Biochemist: The target is an RNA polymerase sigma-70 factor from Chitinophagaceae, possibly a single domain of it: MPFIHLLKQSSLSTRTFTSFELPLKRLALLPHLHASELLQRIGATDDVAAYKELFLRYYERLQAFAAHITQNQFTAEEVVSDVFLRIWLNRTRLGSIDNPQLYLYIAVRNAALNARDKERRHAHRPDSELGELAAGAASDPVQLLLGRETGGLLQSLIRSLPEQCRIILRLVKEEGLRYKEVADLLGISVKTVESQMSIALRRINRGLQPKGETSLN

The starting minibinder is: QDDDDDEESEEEFRKKAKKLVRFLHHMLRKVDKLLRKHNKGDDDEDDEEEAKKKLLKVFRSLAEDLEEMFE

Predicted starting complex, target first:
């Protein structure tokens, strides 16, 4: 509850942008368009500004998701670059997509799984729990915007979650995907998504409360 | 209380923008490599090559816009 309010009420951000002569606004030509309208413009008119906006908006989140699957930061960059290349090349078919965020995540998942399968054939790599390395240190824009005190504790609690809990929590809470969409994306049941969300939220709520009463639970 | 410390917000933006410029240069090299393979094949009169050339212009333009912001 409190962490989102810091982002919204900061007139400081407005002052910062005006002192920059607003170069950021020139880069973000279409900041208020929904992603579905961006895809529609890209496909209908080869709208370069809409493609740039889509890229700026989603690149880092998709790279973090891909890195979780591939367990390799360089492979994740390759996956995301291939997805954005394919979006442009197939753009005329993408203008009617109802849920562009879900489309992007499905495309990245498929490419990341394919890249991981290739690596398995070459190196016979062990199944690894190394996902913490990619997520924890990343300069996630959402984590930076939450502020150091609340964001640091919340990030630490999220990192302490089991990996599947953490992924599901971020897809639901940070990306706004519905439970059924997450279930389909990850190839699991909706009941599993519900269960993992319940575990994640319970652990986070316990960790955010001030603790004088540690113990009788 | 809010800090009105503009330097921290600017530093965060610059850090994000530098990462993005590096990634855009990686994408430019990738697309250029694909176009070089195509030209060696001597057989593509299709729309795919034009689409890749447009994509090079898009990523070059974006990278140049971002680099100007570092001045």

Structural biologist: All the structures and binding changes here are computed predictions, unconfirmed by measurement.

Biochemist: Does L66F disrupt the binder's association with the target?

Structural biologist: No, predicted association is unaffected. The binder's Leu66, in helix 2, rests against target Leu27, and phenylalanine keeps that partner, although the pose shifts. The ring brings no apparent advantage, so leucine stays.

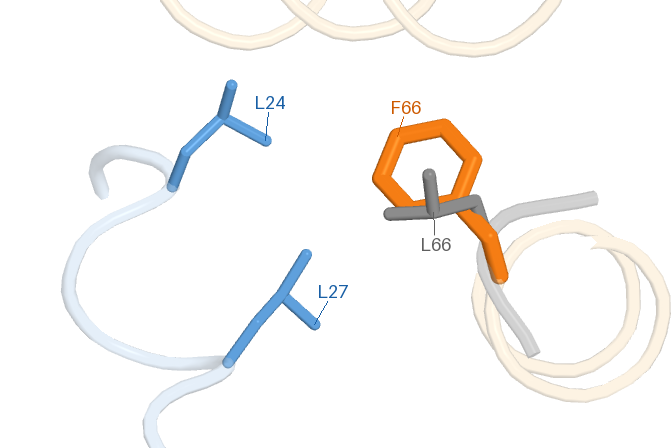
L66F near target Leu24 and Leu27, with the old binder overlaid on the new pose, the old side chain gray, the new one orange and target residues blue. Throughout, dashed lines are the polar contacts of just the one model drawn; the description keeps to bonds found in a majority of the models.

Biochemist: After D2P, does the binder attach better?

Structural biologist: No, it is modelled to attach about as before. Neither aspartate nor proline at this loop position holds a target contact. Binder Met69 picks up target Arg26, but the mutation is left behind.

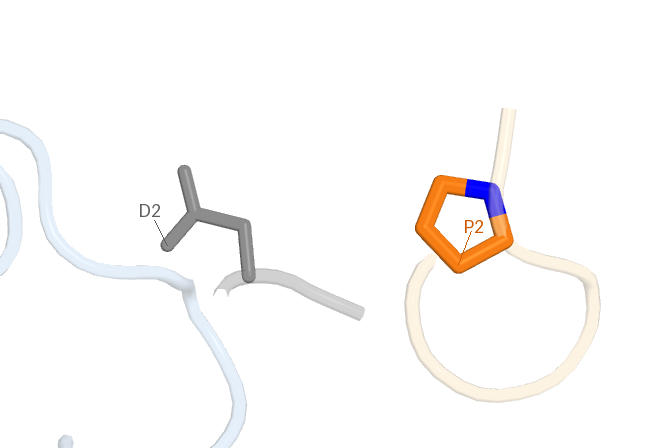
D2P, with the old binder overlaid on the new pose and no target residue close enough to draw.

Biochemist: Does L20N+F23L improve affinity?

Structural biologist: No, predicted affinity drops. In binder helix 1, Leu20 and Phe23 both lie against target Phe55 and Tyr59, and Phe23 also reaches Glu77, Val80 and Ser81. The candidate cannot be placed reliably. Polar asparagine may suit that aromatic surface poorly, but the two effects cannot be separated, and neither mutation is kept.

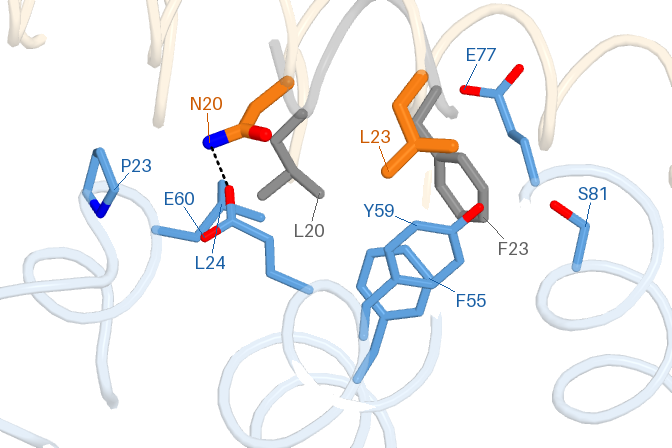
L20N+F23L with target residues including Phe55, Tyr59, Glu77 and Ser81.

Biochemist: Assume F13W is introduced. Is binding predicted to drop?

Structural biologist: No, it's predicted to stay level. Phe13 in binder helix 1 touches the target's Leu24, while tryptophan finds no lasting partner. That contact seems dispensable, though we retain phenylalanine.

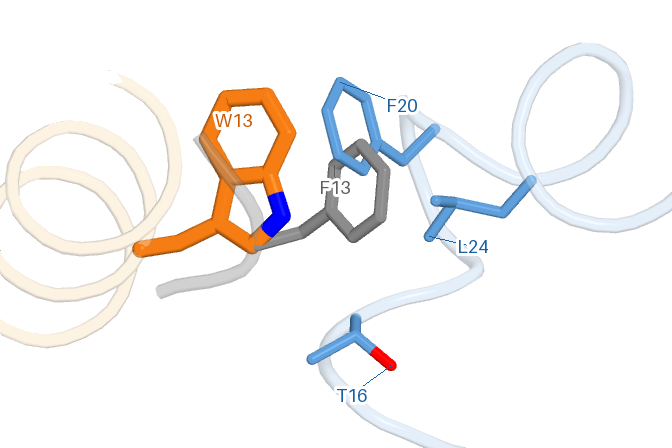
F13W with target Thr16, Phe20 and Leu24.

Biochemist: Is L20I worth synthesizing for tighter binding?

Structural biologist: Probably not; computed binding looks unchanged. Isoleucine keeps target Tyr59 and trades target Phe55 for Leu24, while binder Met69 gains target Arg26. This looks like an even exchange of hydrophobic contacts, and we keep the starting sequence.

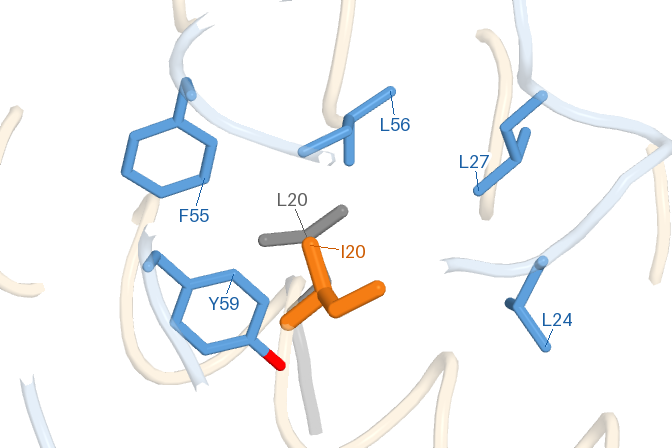
L20I with target Leu24, Leu27, Phe55, Leu56 and Tyr59.

Biochemist: Does K16R+F23I make a better or a worse binder?

Structural biologist: A far better binder, by prediction. Lys16 in binder helix 1 forms a salt bridge with target Glu60. Arginine preserves it and also lies along the target's loop at Leu22, Pro23 and Leu24, plausibly helped by its longer reach and flat guanidinium group. Ile23 retains target Tyr59 and Glu77 but gives up Phe55, Val80 and Ser81.

Elsewhere, binder Lys19 gains a hydrogen bond to target Gln63, binder Met27 and Phe59 meet target Leu85, and binder Leu20 and Phe59 leave target Phe55. Neither mutation can take the credit alone, and together they give the new working design.

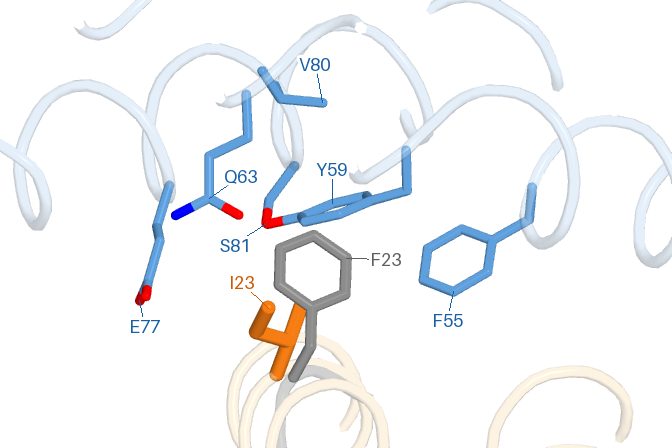
F23I with target Phe55, Tyr59, Gln63, Glu77, Val80 and Ser81.

Biochemist: Does S61L disrupt the working design's association with the target?

Structural biologist: Yes, association is predicted to weaken. Ser61 in binder helix 2 hydrogen-bonds to target Lys52, whereas leucine has no hydroxyl and only grazes it. Binder Arg16 also loses its packing against target Leu22. The missing polar partner for the lysine is a likely cause, and serine stays.

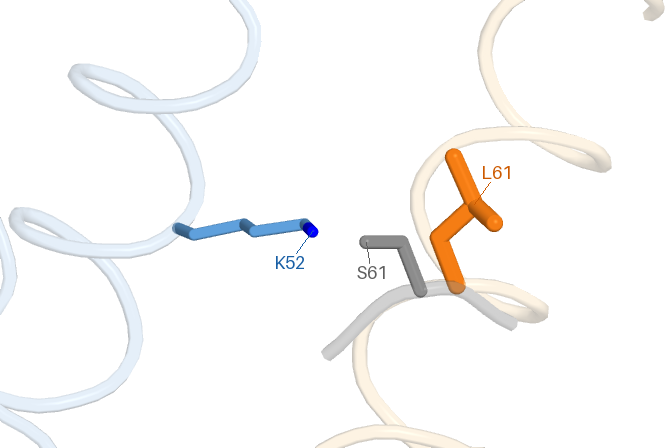
S61L with target Lys52.

Biochemist: With D5S+D46E, does the binder attach better than before?

Structural biologist: No, predicted attachment is about the same. Asp5 in binder helix 1 only brushes target Gly151, and serine makes no stable contact. The binder's loop position 46 has no steady partner with either acid. Neither mutation is carried forward.

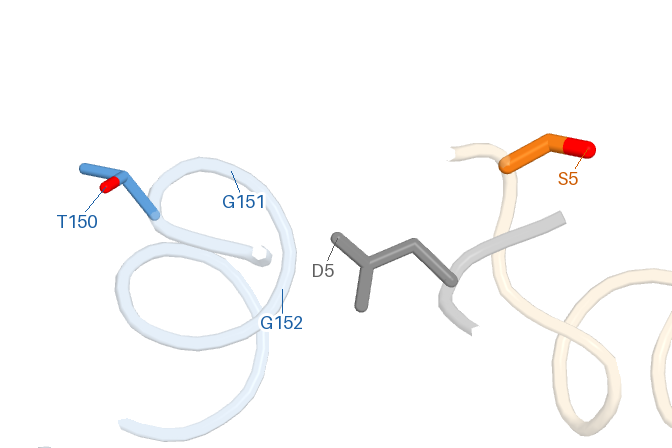
D5S with target Thr150, Gly151 and Gly152.

Biochemist: Would R22L+L24R improve affinity?

Structural biologist: No, computed affinity falls sharply. In binder helix 1, Arg22 pairs with target Glu77, and the binder's Leu24 sits against target Phe55. The candidate has no trustworthy pose to inspect. Removing a salt bridge and putting charge into a hydrophobic contact could each hurt, and both mutations are dropped.

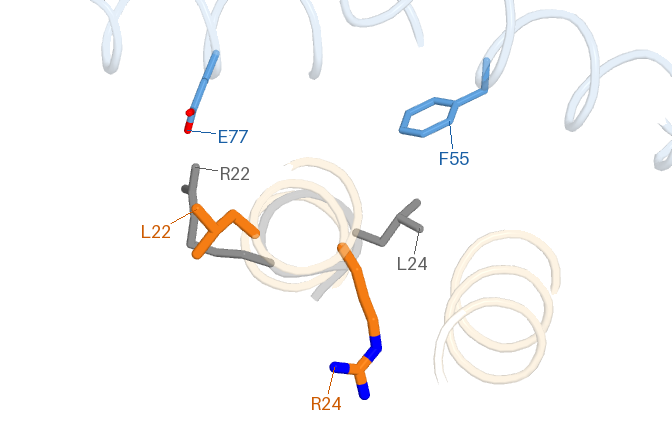
R22L+L24R overlaid on the earlier design's pose, with target Phe55 and Glu77.

Biochemist: Suppose K54E is introduced. Is binding expected to drop?

Structural biologist: No, it's expected to stay level. Lys54 in binder helix 2 leans on target Trp88, and so does glutamate, although binder Ala51 loses its backbone hydrogen bond to that tryptophan. The sign of the charge seems to matter little here. Lysine remains.

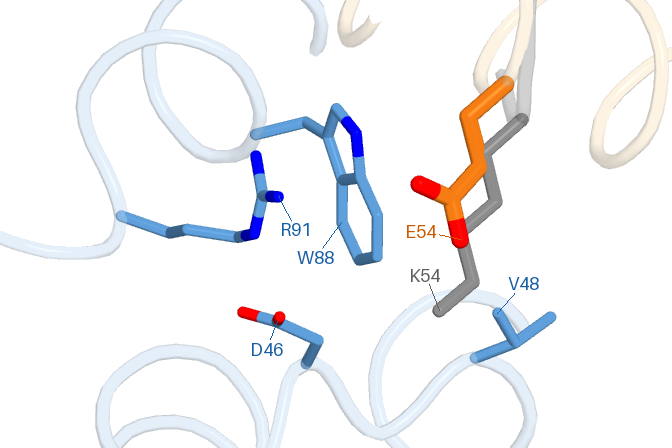
K54E with target Asp46, Val48, Trp88 and Arg91.

Biochemist: Is F70I worth making if I want tighter binding?

Structural biologist: Yes, likely worth it, since predicted binding improves. Neither side chain, at the end of binder helix 2, steadily touches the target. Binder Leu20 regains target Phe55, but the contacts don't clearly explain the improvement. F70I joins the working design.

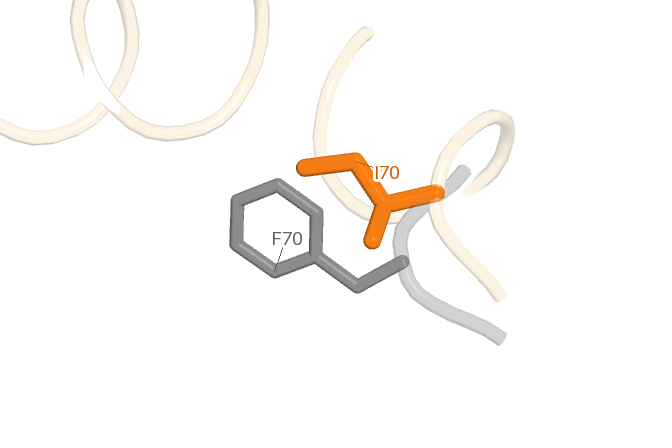
F70I, with no target residue close enough to draw.

Biochemist: Does A51N turn this into a better or a worse binder?

Structural biologist: Neither; it stays comparable in the predictions. Ala51 in binder helix 2 hydrogen-bonds through its backbone to target Trp88. Asparagine bonds to target Trp88, Arg91 and the backbone of Leu89, and also nestles against Leu89. Those bonds may only repay the cost of taking polar groups out of water. Alanine stays.

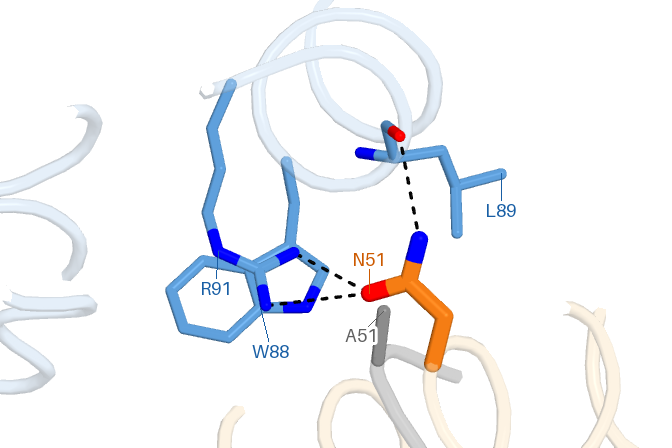
A51N with target Trp88, Leu89 and Arg91.

Biochemist: Does V58I disrupt association?

Structural biologist: No, modelled association is promoted. Val58 in binder helix 2 contacts target Val48 and Tyr51. Isoleucine keeps both and extends to Lys52 and Trp88, so its extra carbon probably fills the space more fully. Although binder Lys54 loses a salt bridge to target Asp46, V58I enters the working design.

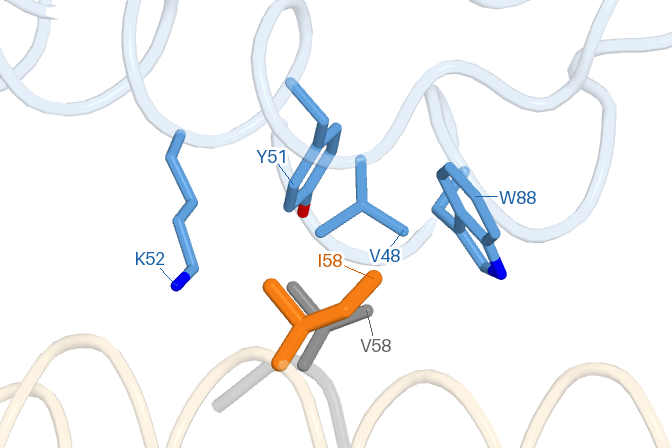
V58I with target Val48, Tyr51, Lys52 and Trp88.

Biochemist: After L20F, does the binder attach better?

Structural biologist: No, it is predicted to attach much as before. Binder Leu20 now touches target Leu24 and Tyr59, and phenylalanine adds Phe55, Leu56 and Glu60. Binder Lys30 also reaches target Leu85. The ring seems to fit without adding benefit, so it isn't adopted.

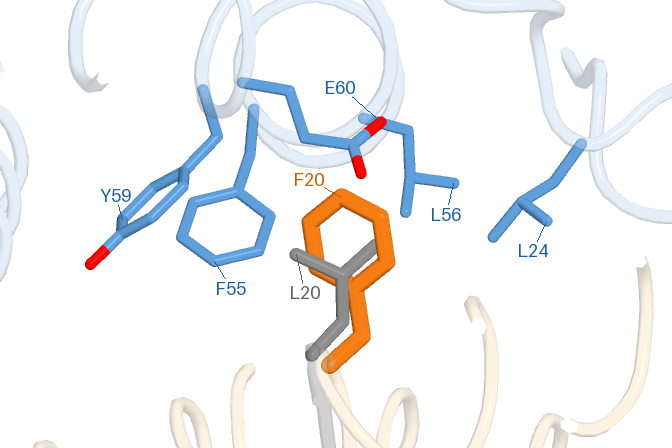
L20F with target Leu24, Phe55, Leu56, Tyr59 and Glu60.

Biochemist: Does L24K improve the binder's affinity?

Structural biologist: No, predicted affinity drops steeply. The binder's Leu24 presses against target Phe55, whereas lysine holds no contact and the pose moves. Binder Phe59 gains target Phe55, but binder Met27 loses it, and binder Lys19 and His26 lose their hydrogen bonds to target Gln63 and Glu78. A positive charge appears to suit this hydrophobic spot badly, which also fits R22L+L24R. Leucine stays.

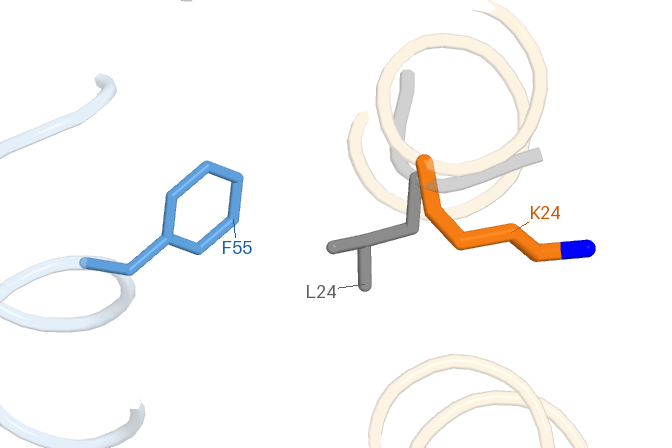
L24K with target Phe55.

Biochemist: Assume D5R+I23P is introduced. Is binding predicted to drop?

Structural biologist: Yes, it's predicted to drop. Binder position 5 has no stable partner either way, while proline at 23 keeps target Tyr59 but loses Glu77. In the altered pose, binder Lys19 and Phe59 gain target Glu60 and Phe55, respectively. However, binder Glu10 and Phe13 leave target Arg26, and binder Arg16 loses its hydrogen bond to the backbone of target Leu22. Proline may distort helix 1, though its effect isn't isolated. Neither mutation is kept.

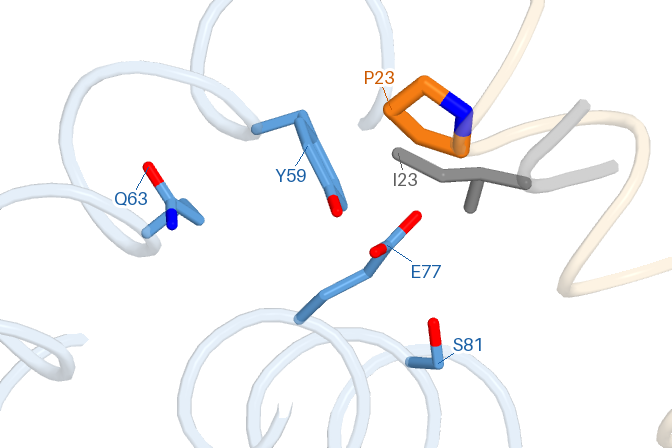
I23P with target Tyr59, Gln63, Glu77 and Ser81.

Biochemist: Is the L20Y candidate worth synthesizing for tighter binding?

Structural biologist: Probably not; modelled binding looks unchanged. Tyrosine keeps leucine's partners, target Leu24 and Tyr59, adds Phe55, Leu56 and Glu60, and hydrogen-bonds to the Leu56 backbone. Binder Asp5 and Lys30 also meet target Thr150 and Leu85, respectively. As with phenylalanine, broader contact brings no clear gain, and leucine remains.

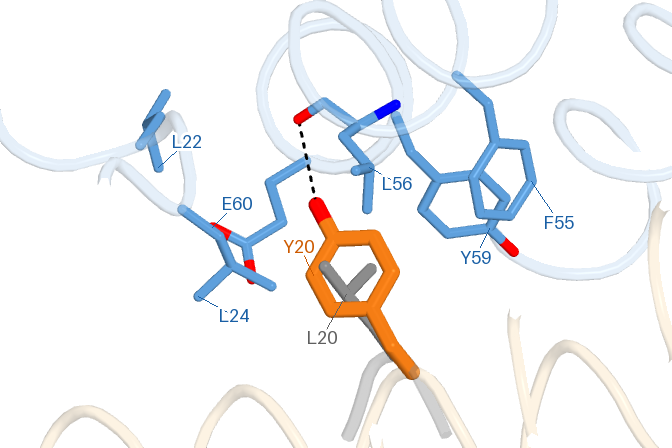
L20Y with target residues including Leu24, Phe55, Leu56, Tyr59 and Glu60.

Biochemist: Does F59M make the binder better or worse?

Structural biologist: Neither; predicted binding is comparable. Phe59 in binder helix 2 touches target Tyr51 and Leu85. Methionine keeps only Leu85, which binder Val31 now also reaches, perhaps compensating. Phenylalanine stays.

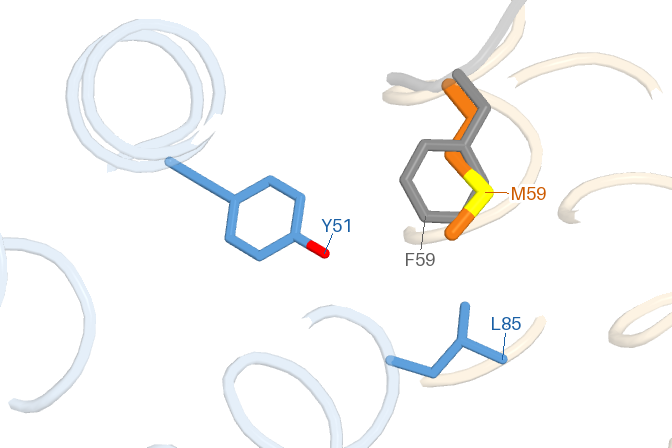
F59M with target Tyr51 and Leu85.

Biochemist: Which design is best overall?

Structural biologist: The one carrying K16R+F23I+V58I+F70I, which has a confidently modelled interface and is predicted to bind far better than the start: QDDDDDEESEEEFRKRAKKLVRILHHMLRKVDKLLRKHNKGDDDEDDEEEAKKKLLKIFRSLAEDLEEMIE

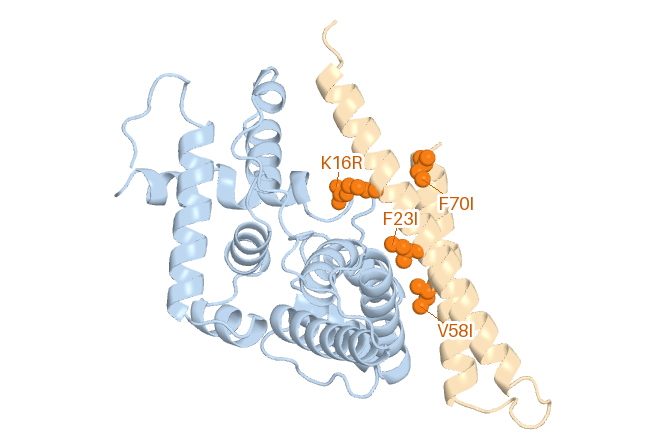
The whole final complex, with the target pale blue, the binder pale orange and side chains that differ from the start as orange spheres.

Biochemist: What does this target want from a binder?

Structural biologist: The predictions favor two helices presenting a hydrophobic face to target Tyr51, Phe55, Tyr59, Leu85 and Trp88. On the binder, that means leucine at 24 and isoleucine at 58, supported by Met27, Leu55, Phe59 and Leu62. Arginine at 16 and isoleucine at 23 are favored as a pair, and isoleucine at 70 helps for unclear reasons. Position 20 accepts aliphatic or aromatic side chains.

Around that face, they favor complementary polar groups: binder Arg16, Arg22 and Lys30 facing target Glu60, Glu77, Glu78 and Asp82, and binder Ser61 and Asp65 facing target Lys52. They argue against positive charge at binder position 24 and leucine at 61 and, less certainly because the mutations come paired, against asparagine at 20, proline at 23 or losing Arg22. Extra contacts alone, as at 20 and 51, do not ensure tighter predicted binding.